# Changing a nanobody against a TubC N-terminal docking domain-containing protein

The target is a TubC N-terminal docking domain-containing protein from Pelotomaculum: MNSPSELIRQLNYYGVHVLKGDSGIRVKLPKPLPPEAIQLLRELKRLSKAESWDEEKIIQIYVDMLARQNKRYPKGALEFTYQSRPDLLAALQKAEANYTAAYHQQDMSGCRQAISKVEAVLIKMIEAFELEHEDIWQEGRD

The starting nanobody, numbered sequentially along its chain, is: QVQLVESGGGLVQVGGSLRLSCVVSGSRFWFLLLGWYRQAPGKRREMVADIFMGGFTLYAGSVKGRFTISRDNAKKTSYLQMNNVKPEDTGVYYCRLLANSDYWGQGTQVTVSS

A model of the two together, with the target as the first chain:
């Protein structure tokens, strides 16, 4: 039941007419809309918006994000997090668990969202390190 | 100076198990990706498994369900647990570390015999 063609066939059975336009998929709905069709329409709209799975691309997006943050990352910030900010380490682990789940579901959008969360946590780790070491950073400017 | 030292290689019978270790030495213990690669004679080096800083793991299709990568940050060590080994797993196994630079170990030989 999971292919777009199968969903469209089942929707037609319930009187939902699926039209392909230049800018995407449009539907004409019967009134009243059968409850069975509601679930099928949600799934079709999810699939029509879904980015096609590209394993090499999503891994490269993740690796590129890590490389960018690694170039900016203050020396000692990861050690500081491991030793002093277990809350941020836990947040990182949770974000990567979400990535892992999305990756196994071949969900490009879920992977992209998880990568963005990983990046946000890495930035918070930088900010936490800089706040704790503010005097050292400012002394280097003098 | 970051150095990676692999150990645990050797001879193993088909269907057997072997655990490889990679110890990361140096003044800095932070790395965003730890991995294992292998190279069979006459073949190009290929990815076997990667483990990311937060725990995401990636495996080559040929080893999924048989090999497990893990890391022990306290020991600065990565492990590759190889189960149900096959002759095609024969090769030199290299530890890889992506940090501020891309680092490689010297390799450890794994030979699968029948």
């Amino acid at each position: 039941m999971n292919s777009p063609s199968e969903l469209i066939r089942q929707l037609n059975y319930y009187g939902v007419h699926v039209l392909k336009g230049d800018s995407g998929i449009r539907v004409k709905l019967p009134k009243p809309l059968p409850p069975e069709a509601i679930q099928l329409l949600r799934e079709l709209k999810r699939l029509s918006k879904a980015e096609s799975w590209d394993e090499e691309k999503i891994i490269q997006i993740y690796v590129d994000m890590l490389a960018r943050q690694n170039k900016r990352y203050p020396k000692g910030a990861l050690e500081f997090t491991y030793q002093s900010r277990p809350d941020l380490l836990a947040a990182l682990q949770k974000a990567e668990a979400n990535y892992t789940a999305a990756y196994h579901q071949q969900d490009m959008s879920g992977c992209r969202q998880a990568i963005s969360k990983v990046e946000a946590v890495l930035i918070k780790m930088i900010e936490a390190f800089e706040l704790e070491h503010e005097d050292i950073w400012q002394e280097g400017r003098d | 100076q970051v150095q990676l030292v692999e150990s645990g290689g050797g001879l193993v019978q088909v269907g057997g198990s072997l655990r490889l270790s990679c110890v990361v030495s140096g003044s800095r213990f932070w790395f965003l990706l730890l991995g294992w690669y292998r190279q069979a004679p006459g073949k190009r080096r290929e990815m076997v498994a990667d483990i990311f800083m937060g725990g995401f793991t990636l495996y080559a299709g040929s080893v999924k369900g048989r090999f497990t990568i893990s890391r022990d940050n306290a020991k600065k060590t990565s492990y590759l647990q190889m189960n149900n080994v096959k002759p095609e797993d024969t090769g030199v196994y290299y530890c890889r570390l992506l940090a501020n630079s891309d680092y490689w170990g010297q390799g450890t030989q794994v030979t699968v015999s029948s």

All structures and outcomes here are computed predictions, not experimental measurements.

## Round 1: N100->Q

The starting design, our first template, cannot be placed reliably on the target, so its CDR3 residue N100 has no assignable partners. Our calculations indicate that N100->Q is roughly neutral toward complex formation. The longer amide leaves the placement unresolved, and the template stays.

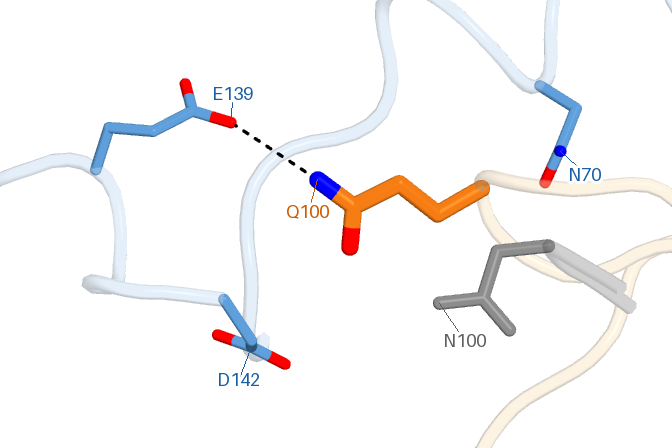
N100->Q, with the old side chain gray, the new one orange, and target N70, E139 and D142 blue. Throughout, dashed lines are the polar contacts of just the one model drawn; only those that persist from model to model count as bonds in the text.

## Round 2: G54->D

Binder G54, in CDR2, also lacks defined contacts. The sequence containing G54->D is predicted to bind more loosely than the template. No dependable structure emerges to explain why.

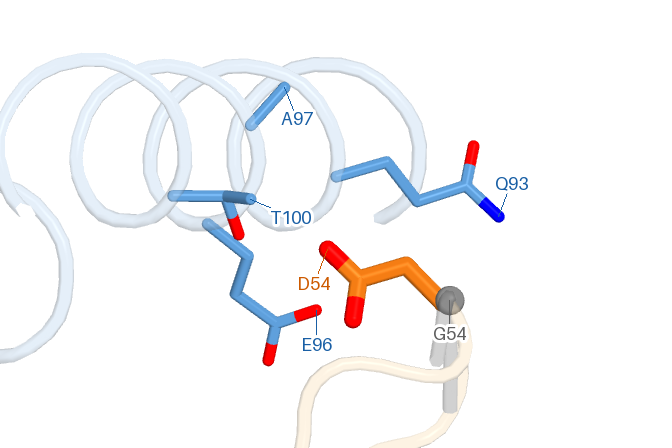
G54->D near target Q93, E96, A97 and T100, with the old binder laid onto the new pose.

## Round 3: G54->L

The same glycine now becomes a bulky, hydrophobic leucine. Predicted affinity declines from that of the template. The binding mode remains uncertain, so no particular contact can be blamed.

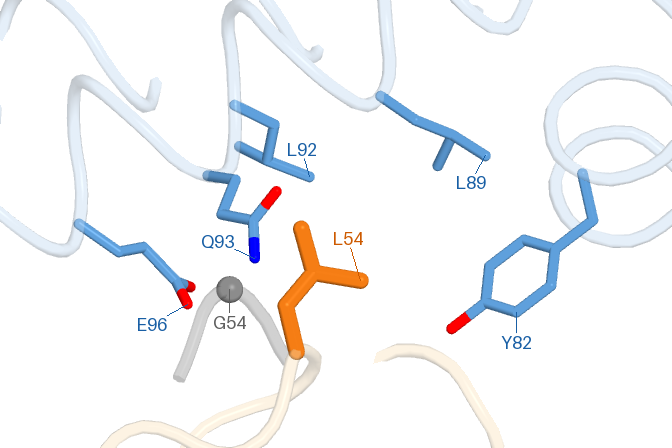
G54->L with target Y82, L89, L92, Q93 and E96.

## Round 4: G54->E

Glutamate replaces binder G54, adding a negative charge with longer reach than aspartate. According to the model, G54->E probably impairs binding. Again there are no trustworthy contacts, and the template keeps its glycine.

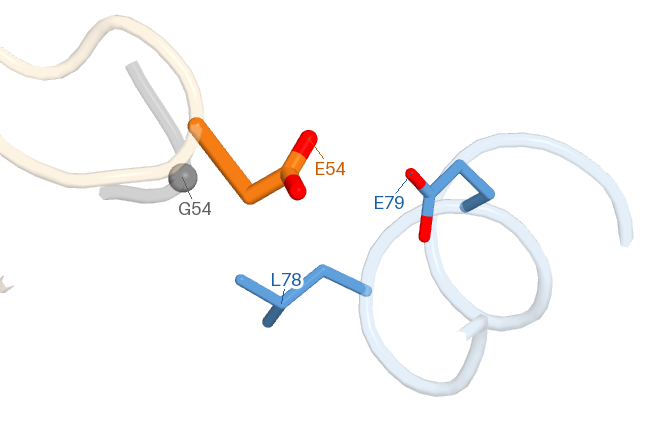
G54->E near target L78 and E79, with the old binder laid onto the new pose.

## Round 5: G54->S

Serine gives binder position 54 a short side chain ending in a hydroxyl. Carrying G54->S, the binder forms a far stronger predicted interaction than the template does, and takes its place.

The complex is now well defined. The S54 backbone hydrogen-bonds to target Y82 and E96, while the serine rests against L92 and Q93 and makes a further hydrogen bond to E96. A small donor likely suits this spot, where leucine would crowd its neighbours and either acid would repel E96.

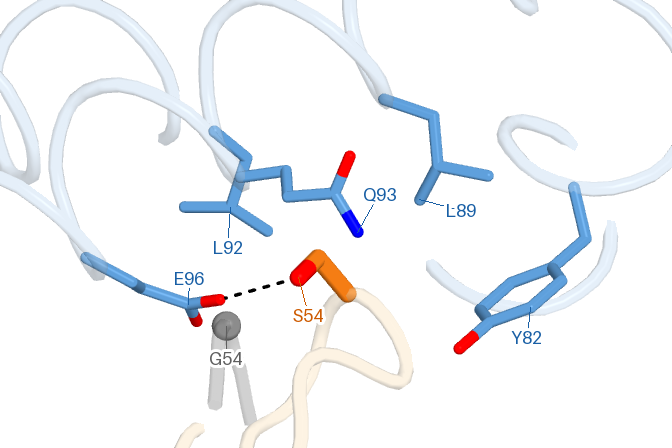
G54->S with target Y82, L89, L92, Q93 and E96.

## Round 6: M53->I

Binder M53, in CDR2, lies against target L78 and L92, its backbone hydrogen-bonded to Y82 and E96. As far as predicted binding goes, M53->I is beneficial, and it joins G54->S in the template.

Isoleucine keeps the backbone bonds and target L92, but trades L78 for L122. In CDR1, binder F31 gains contacts with target Q69 and L122 and a backbone hydrogen bond to N70. Binder R28 and W30 release target Y73 and Q69, respectively. The compact, branched side chain may let both loops settle more snugly.

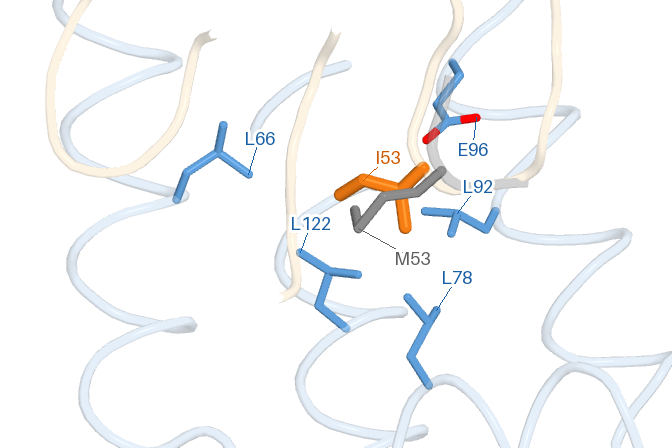
M53->I with target L66, L78, L92, E96 and L122.

## Round 7: N100->S

In this template, binder N100 sits against target A67. Our calculations indicate that N100->S strongly disfavors complex formation.

Serine only grazes A67. Binder F31 loses its backbone bond to target N70, and binder L33 leaves target Y62 and L66. Asparagine's extra reach may help brace the wider interface.

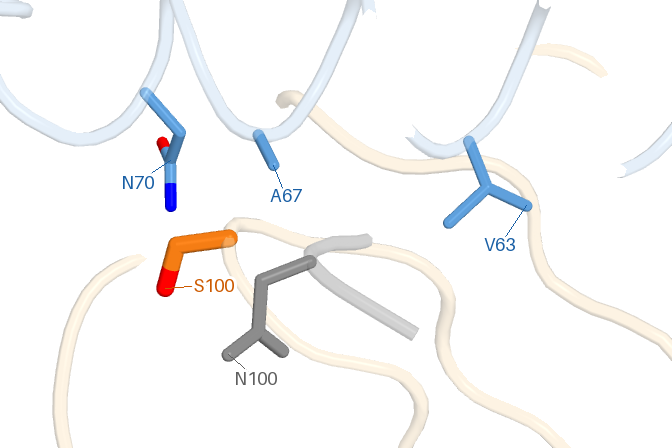
N100->S with target V63, A67 and N70.

## Round 8: F52->S

Binder F52, in CDR2, covers target E96, Y99 and T100. The sequence containing F52->S is expected to bind much more loosely than the template.

Serine hydrogen-bonds to E96, but the ring's packing disappears, and binder F56 parts from target Q93. The new polar bond apparently cannot repay the loss of buried surface.

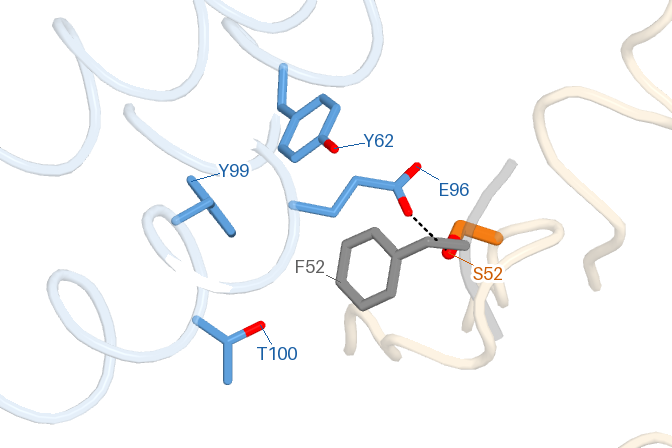
F52->S with target Y62, E96, Y99 and T100.

## Round 9: I53->R

Arginine replaces binder I53, which touches target L92 and L122 and bonds through its backbone to Y82 and E96. Computed affinity falls steeply from the template's.

The variant has no reliable placement. A long, charged side chain is presumably costly to bury among leucines.

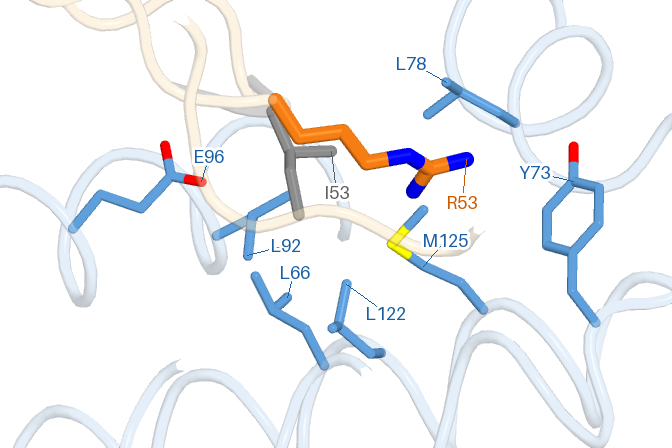
I53->R laid onto the template's pose, with target L66, Y73, L78, L92, E96, L122 and M125.

## Round 10: R28->H

Binder R28, in CDR1, makes no persistent contact with the target. The model suggests that R28->H probably impairs binding severely.

Histidine meets target Y73, while binder F31 loses its packing with target Q69 and I126 and its backbone bond to N70. The added contact may pull CDR1 out of position, so even an unengaged residue can be risky to change.

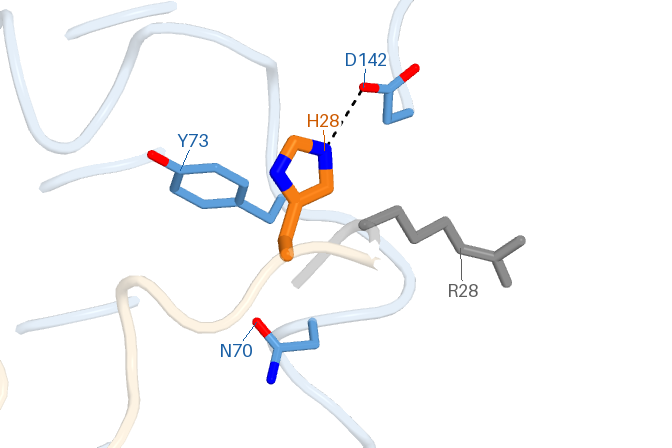
R28->H with target N70, Y73 and D142.

## Round 11: F31->D

Binder F31 nestles among target Q69, N70, Y73, L122, M125 and I126, with a backbone bond to N70. Carrying F31->D, the binder forms a far weaker modelled interaction than the template does.

Aspartate merely brushes target L66. The binder shifts, taking its F29 off target N70 and its L33 off target Y62 and L66. A short carboxylate likely cannot fill this largely hydrophobic pocket or afford to shed its water there.

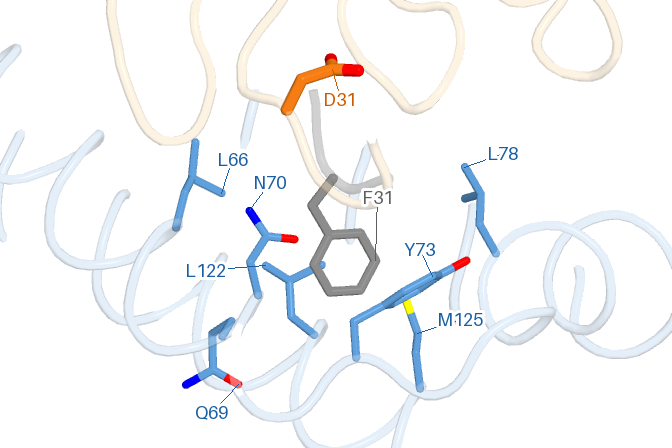
F31->D with target L66, Q69, N70, Y73, L78, L122 and M125.

## Round 12: S54->I

Binder S54 hydrogen-bonds to target Y82 and E96 and touches L92 and Q93. For predicted binding, S54->I is highly detrimental.

The complex is no longer well defined. Isoleucine adds bulk and removes the hydroxyl, supporting the inference that this position needs a small donor.

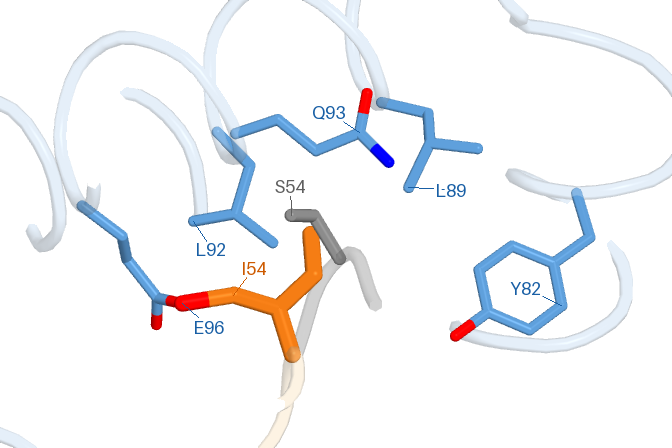
S54->I with target Y82, L89, L92, Q93 and E96.

## Round 13: L98->T

Binder L98, in CDR3, leans on target I59 and V63. Our calculations indicate that L98->T sharply disfavors complex formation.

The model finds no convincing arrangement. Threonine is probably too short and polar to cover this aliphatic patch.

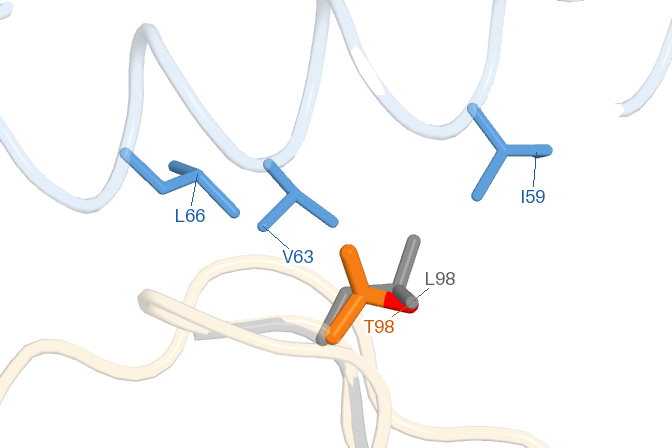
L98->T laid onto the template's pose, with target I59, V63 and L66.

## Round 14: I53->Y

We return to binder I53, tucked against target L92 and L122. The sequence containing I53->Y is predicted to bind far more loosely than the template.

As with arginine, the placement becomes uncertain. Since methionine and isoleucine are both accommodated, the site seems to prefer moderate, nonpolar side chains to a large ring with a polar tip.

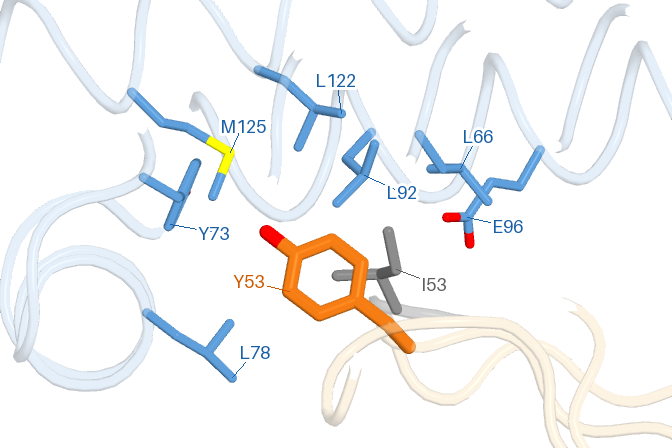
I53->Y with target L66, Y73, L78, L92, E96, L122 and M125.

## Round 15: F52->K

Lysine replaces binder F52, the ring lying across target E96, Y99 and T100. Predicted affinity shows a large decline from the template's.

Lysine contacts target Y62, L66 and E96 without forming a salt bridge, and the binder moves. Its R28 pairs with target E79, and its W30 meets target E79 and Y82. However, binder F29 and W30 lose target N70, and binder F31 loses target Q69. Taken with F52->S, this suggests that the ring's broad surface matters more than polar pairing.

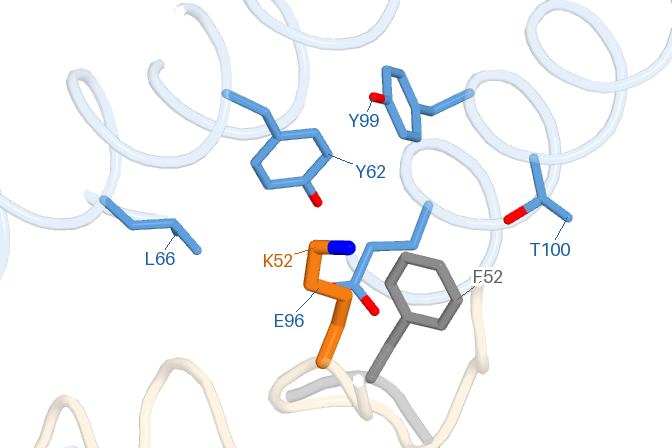
F52->K with target Y62, L66, E96, Y99 and T100.

## What the target wants

The best design carries M53->I/G54->S and is predicted to bind far better than the start: QVQLVESGGGLVQVGGSLRLSCVVSGSRFWFLLLGWYRQAPGKRREMVADIFISGFTLYAGSVKGRFTISRDNAKKTSYLQMNNVKPEDTGVYYCRLLANSDYWGQGTQVTVSS

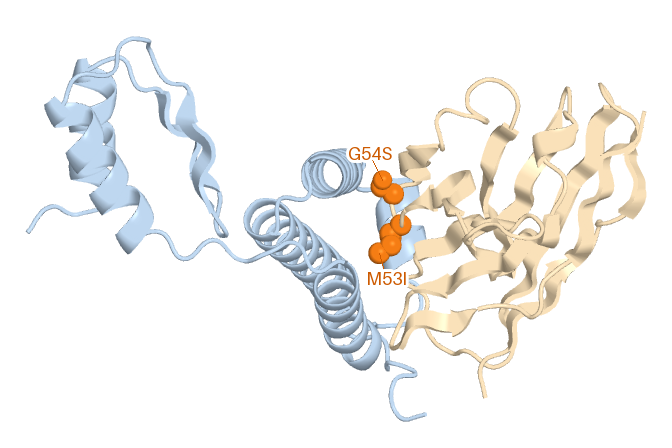
The final complex, with the target pale blue, the binder pale orange, and the M53->I/G54->S side chains as orange spheres.

The predictions favor a CDR2 whose backbone hydrogen-bonds to target Y82 and E96, with an aromatic ring at binder position 52, a compact hydrophobe at 53 and a small hydroxyl at 54. Elsewhere on this mostly helical surface, they favor binder F31 in the pocket around target L122, binder L98 against target I59 and V63, and binder N100 reaching target A67. Binder F29, W30, L33, F56, L58 and framework N73 also make contact, though their preferences are untested.

The predictions argue against charge at binder positions 31 and 52 to 54, oversized side chains at 53 or 54, smaller ones at 52, 98 or 100, and histidine at 28. They also favor preserving the existing packing over gaining a contact that disturbs it.